A lone histidine sits on a helix beside a patch rich in leucine and methionine. That mostly oily surface is the site for our antibody Fv, and it belongs to an ANTAR domain-containing protein from Streptomyces.

The target sequence: MAEVAELRARNTQLGRALASRPVIDQARGMVMALAPCSSERAWDLLVDVSQRCNLKLRYVAAALVATTKGEVLPDQVQRELGRALRRLHTADRR

The starting antibody: VH: EVQLVQSGAEVKKPGASVKVSCKASGYNFTFYSTHWVRQAPGQGLEWIGYILLYFEIITYRRKFQGRVTMTADTSTSTVYMELSSLRSEDTAVYYCARFEVLKANFSYWGQGTLVTVSS VL: DVQVTQSPSSLSASVGDRVTITCRSSQSISKDYGKNSLSWYLHKPGKAPQLLIYEVSTRESGVPDRFSGSGSGTDFTLTISSLQPEDFATYYCQQYYTGRVTFGQGTKVEIK

All the structures and binding outcomes here are computed, and none has been measured. Antibody residues carry H: for the heavy chain or L: for the light chain, numbered sequentially along each. Target residues have no prefix, so the histidine is H89. Each step mutates the reference, meaning the best design so far.

At the start, CDR-H2 lays H:Y54, H:F55 and H:I57 against target residues including L73, L85 and H89. H:F31 lies on the loop at G70 and V72, CDR-H3 meets M30, L34 and T68, and the light chain reaches M32, A33 and P36.

Is H:I57→L + L:Y33→N deleterious to binding? Yes, severely so in the prediction. H:I57 rests against L85 and H89, and the L:Y33 ring against M32. Leucine moves the branch point of the first side chain, while asparagine makes the second small and polar. Either could loosen a nonpolar contact, but the variant cannot be placed reliably on the target, and neither mutation can be singled out.

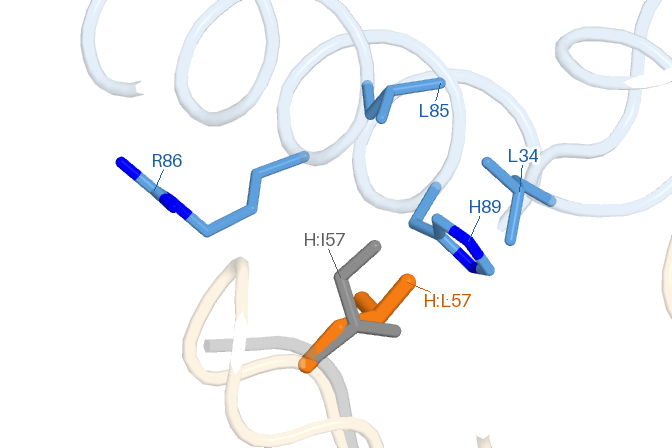
H:I57→L laid onto the reference pose near L85, R86 and H89, with the old side chain gray, the new one orange and target residues blue. The close-ups each come from a single predicted structure, whose polar contacts are dashed; the text follows the consensus of the predictions, so the two can differ.

How does H:F31→R + L:K35→G fare against the reference? It is predicted to fare far worse, with no dependable bound structure. The H:F31 ring covers G70 and V72, a surface that offers arginine no countercharge. L:K35 has no lasting contact with the target, although glycine there might make CDR-L1 too flexible.

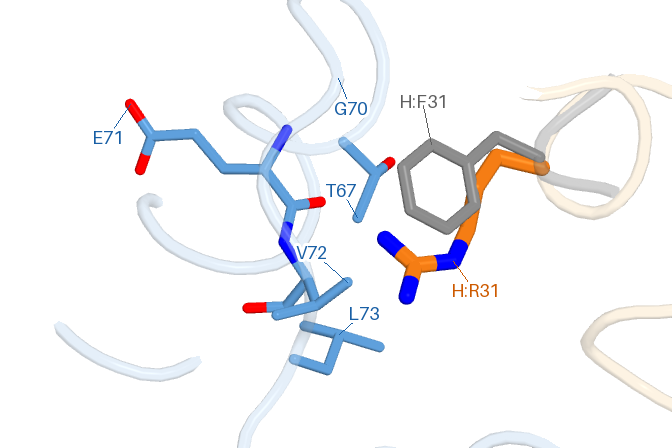
H:F31→R overlaid on the reference pose beside G70, E71 and V72.

Should L:D32→S + L:K35→G be avoided? Yes, predicted binding drops sharply. L:D32 only grazes M32 and S39, and L:K35 holds nothing steadily, so lost contacts explain little, and the variant's position is uncertain. Removing two charges and adding a glycine may disturb the loop that presents L:Y33.

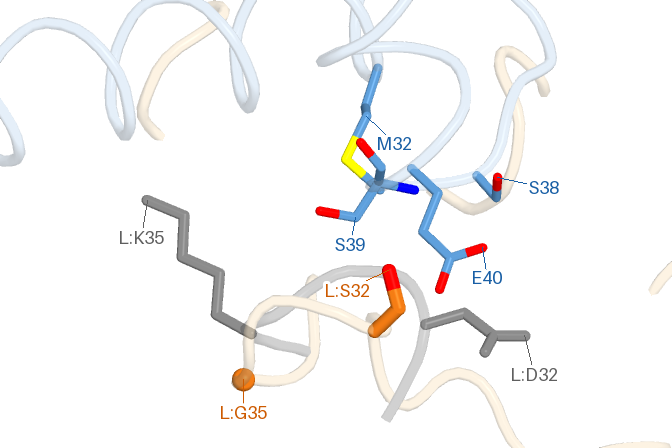
L:D32→S + L:K35→G overlaid on the reference pose near M32, S38, S39 and E40.

Should we expect H:I58→Y + L:T98→W to leave binding intact, or change it? The model expects a large change for the worse. H:I58 makes no consistent target contact, while L:T98 sits against P36. Both replacements are bulky aromatics, so crowding at P36 or within the antibody is plausible, though there is no trustworthy structure to confirm it.

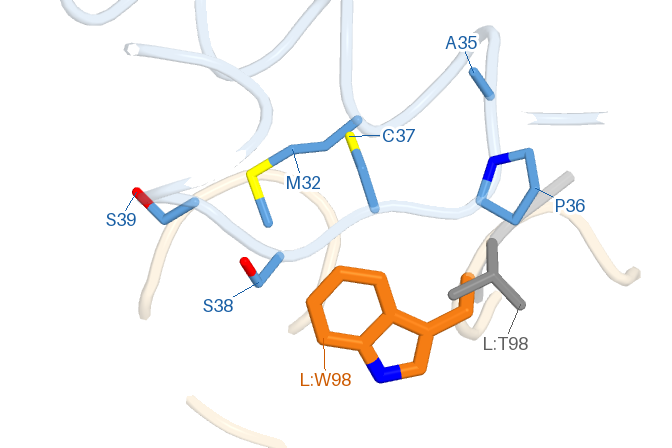
L:T98→W set on the reference pose beside M32 and the stretch from A35 to S39.

Does H:F31→R + H:V101→I bind more or less avidly than the reference? Far less avidly, by the prediction, which finds no settled way to dock it. Arginine again replaces the ring over G70 and V72, and isoleucine adds a carbon where H:V101 already meets M30 and L34. Two poor variants now share H:F31→R, which casts suspicion on it without isolating it.

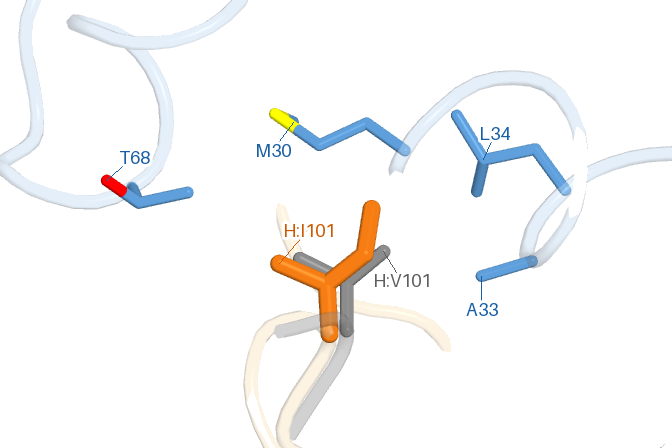
H:V101→I set on the reference pose among M30, A33, L34 and T68.

Is binding diminished by L:T98→S alone? Yes, predicted binding is greatly diminished. Threonine leans on P36, whereas serine only brushes A35, P36 and C37. Serine keeps the hydroxyl but lacks the methyl group, so in this reference the methyl probably supplies a useful contact with the proline ring.

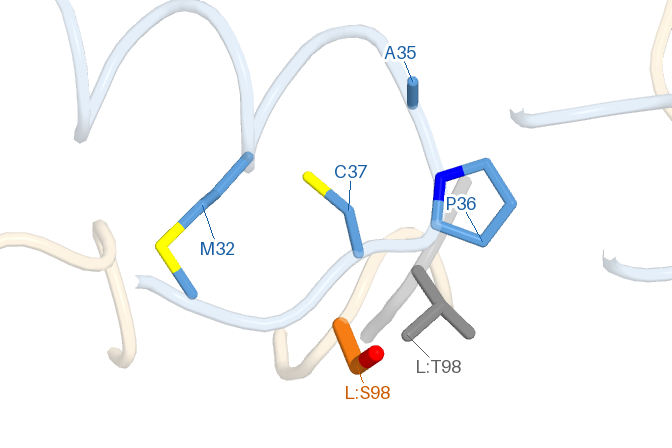
L:T98→S beside M32, A35, P36 and C37.

Is H:L52→F deleterious? Yes, the computed result is much worse. H:L52 makes only glancing contact with L34, and a larger side chain might seem able to close the gap. Yet the phenylalanine variant has no convincing placement, which suggests that a broad, rigid ring does not fit the space available.

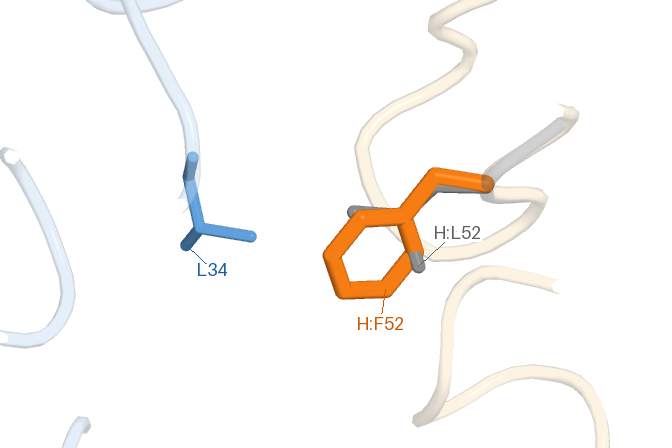
H:L52→F superimposed on the reference pose next to L34.

How does L:R100→L compare with the reference? It fares about equally in the prediction and is not kept. The arginine just reaches D92, and leucine has no stable target contact. So faint an encounter between opposite charges appears to contribute little in this design.

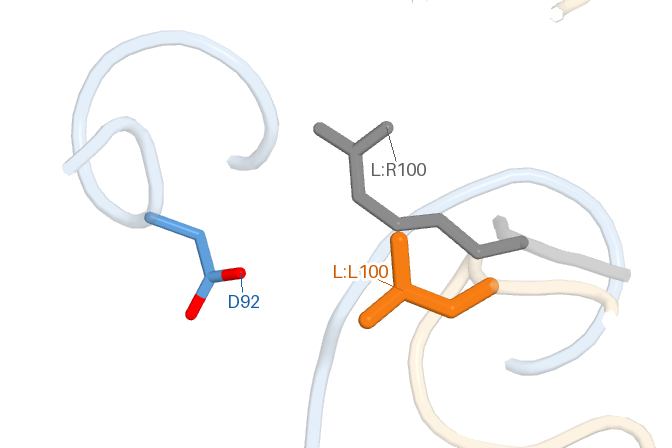
L:R100→L with the target's D92.

Should H:Y32→H be avoided? Yes, modelled binding falls steeply, and the bound arrangement becomes unclear. H:Y32 merely skims T68, so its direct contact does not account for the loss. The tyrosine may help support the heavy-chain loops in a way that the smaller, more polar histidine cannot.

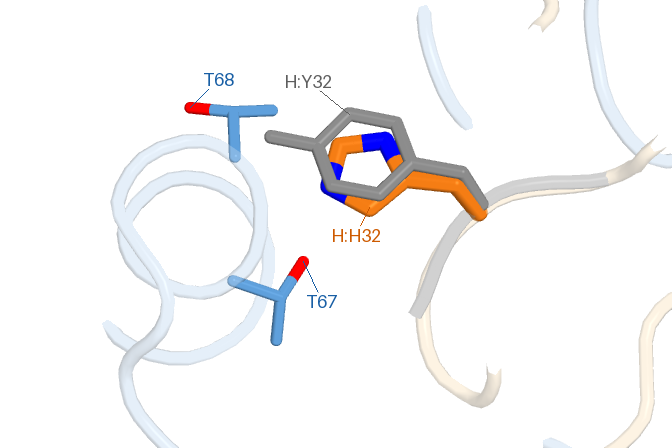
H:Y32→H superimposed on the reference pose near T67 and T68.

Would H:F55→L + L:T98→S leave binding intact? No, it is predicted to change it greatly for the worse, leaving no reliable pose. H:F55 nestles among L34, L73, L81, G82 and L85, and its backbone hydrogen-bonds to R86. Leucine would probably fill this oily hollow less completely. However, L:T98→S is already damaging alone in this reference, so the cost of losing the ring is unknown.

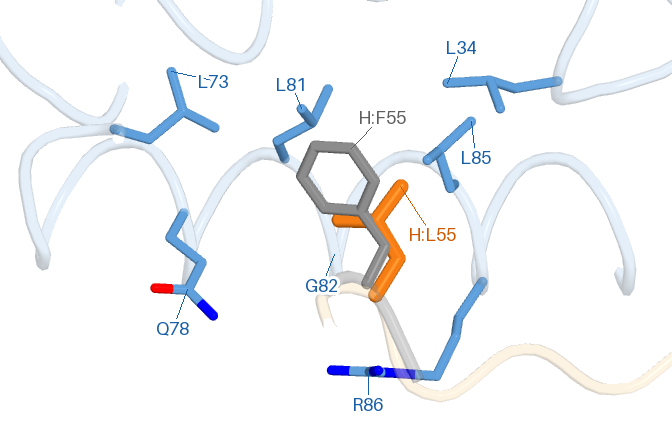
H:F55→L among L34, L73, L81, G82 and L85.

Does H:E56→D + L:Y33→F bind less or more avidly? About equally avidly in the model, so the starting design remains the reference. The shorter aspartate settles against R86, which glutamate only grazes. Phenylalanine keeps the M32 contact and adds G29, while neighboring L:D32 gains a hydrogen bond to S39. The tyrosine hydroxyl seems dispensable in this pairing, and the extra contacts bring no clear benefit.

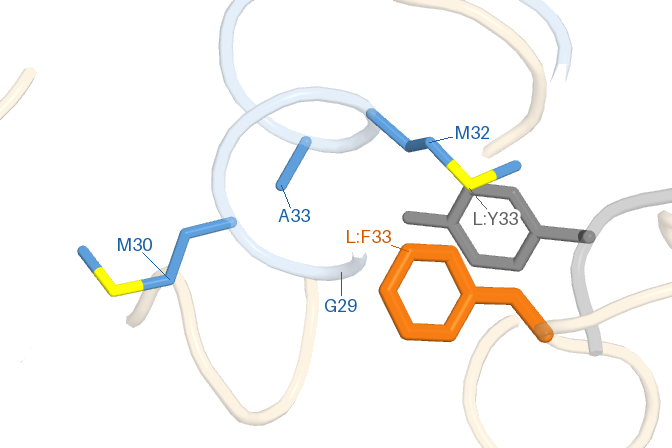
L:Y33→F beside G29, M30, M32 and A33.

Is binding diminished in the L:V101→I variant? No, predicted binding is enhanced, and this becomes the reference. Neither valine nor isoleucine at this CDR-L3 position steadily touches the target. The gains appear elsewhere: H:Y50 comes against H89, and L:Y96 adds a hydrogen bond to the M32 backbone. The extra carbon may act indirectly, adjusting how the antibody's loops sit together.

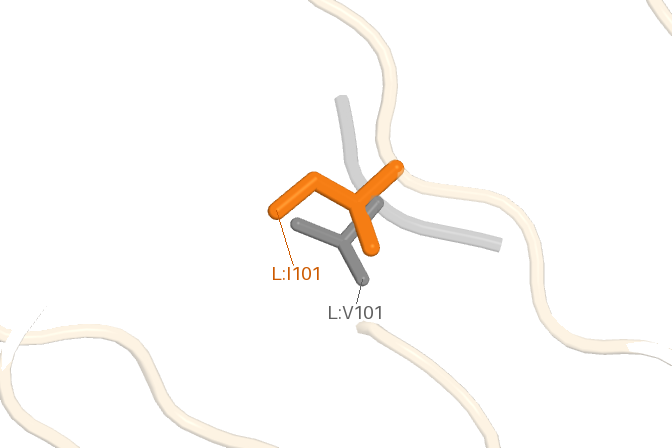
L:V101→I, with no target residue close enough to draw.

Is H:S33→P + L:T98→S deleterious? No, it is predicted to be advantageous, and both mutations join L:V101→I in the reference. H:S33 has no regular target contact, while proline lightly touches L34. Nearby, H:F31 gains E71, H:Y32 hydrogen-bonds to the T68 backbone, and H:Y54 reaches T67. Proline restricts the backbone and may hold CDR-H1 in a suitable shape.

L:T98→S, so costly earlier, now arrives in a different setting. After L:V101→I, the threonine only brushes A35, P36 and C37, just as serine does, so there may be little left to lose with its methyl. Neither mutation is tried alone on this background, and the credit belongs to the pair.

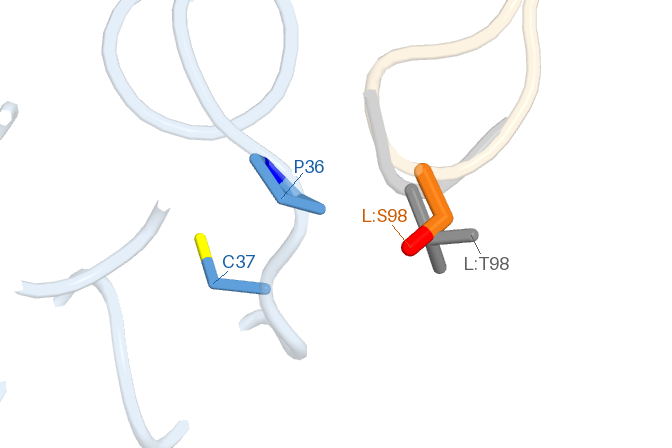
L:T98→S next to P36 and C37.

How does L:R100→K fare? About the same as the reference in the prediction, so arginine stays. By now L:R100 forms a salt bridge with D92, and lysine preserves it. H:L102 picks up M30 while H:Y54 lets go of T67. Either positive side chain seems able to partner the aspartate.

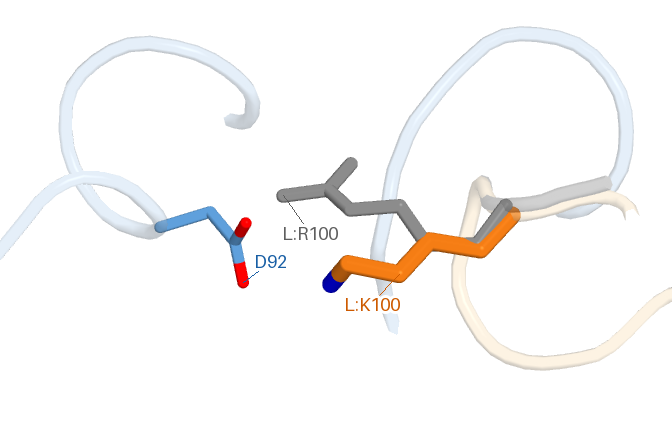
L:R100→K alongside D92.

Should H:F31→G + H:I57→L be avoided? Yes, computed binding drops, and the reference stands. H:F31 now spans T67, G70, E71 and V72, and glycine holds none of them. Leucine at H:57 keeps L85 but trades H89 for R86. New contacts from H:F55 to L34 and H:L102 to M30 evidently do not compensate. Losing the ring is a likely cause, though H:I57→L may share the blame.

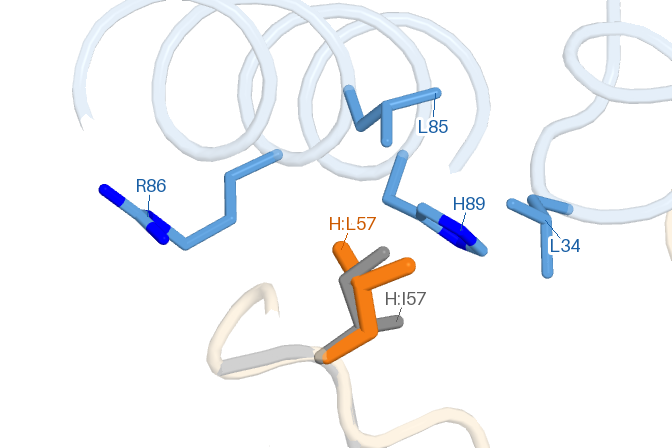
H:I57→L near L34, L85, R86 and H89.

The best design overall carries H:S33→P + L:T98→S + L:V101→I. It is predicted to bind far better than the start, and its interface is modelled with confidence.

Its sequence: VH: EVQLVQSGAEVKKPGASVKVSCKASGYNFTFYPTHWVRQAPGQGLEWIGYILLYFEIITYRRKFQGRVTMTADTSTSTVYMELSSLRSEDTAVYYCARFEVLKANFSYWGQGTLVTVSS VL: DVQVTQSPSSLSASVGDRVTITCRSSQSISKDYGKNSLSWYLHKPGKAPQLLIYEVSTRESGVPDRFSGSGSGTDFTLTISSLQPEDFATYYCQQYYSGRITFGQGTKVEIK

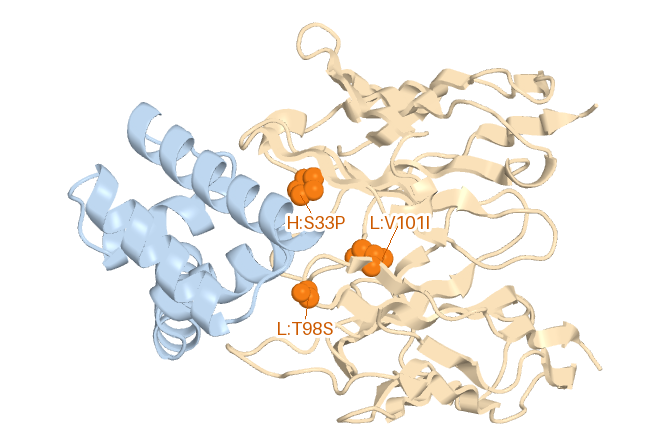
The whole final complex, with the target pale blue, the antibody pale orange and the side chains that differ from the start as orange spheres.

What does this target want from a binder? The predictions favor aromatic and aliphatic side chains across its nonpolar surface. H:F55 sits among L64, L73, L81 and L85, H:Y54 lies against L73 and Q78, and H:F31 covers the loop from G70 to V72. Around those rings, H:L52 and H:V101 meet L34, H:I57 meets L85 and H89, and H:L102 meets T68.

Polar groups complete the modelled fit. H:Y50 and H:T59 hydrogen-bond to H89, L:Y33 to R28, and the tyrosines H:Y32, H:Y54 and L:Y96 to the target backbone. Arginine or lysine suits L:100 opposite D92, although the charge is dispensable in the starting design.

The predictions argue against phenylalanine at H:52 and histidine at H:32. Less directly, since the evidence comes from pairs, they disfavor removing the rings at H:31, H:55 or L:33, putting glycine at L:35, and adding bulk at H:58 and L:98. They favor keeping the main contact residues and making small changes beside them: isoleucine at L:101, then proline at H:33 together with serine at L:98, a serine to avoid on its own in the starting design.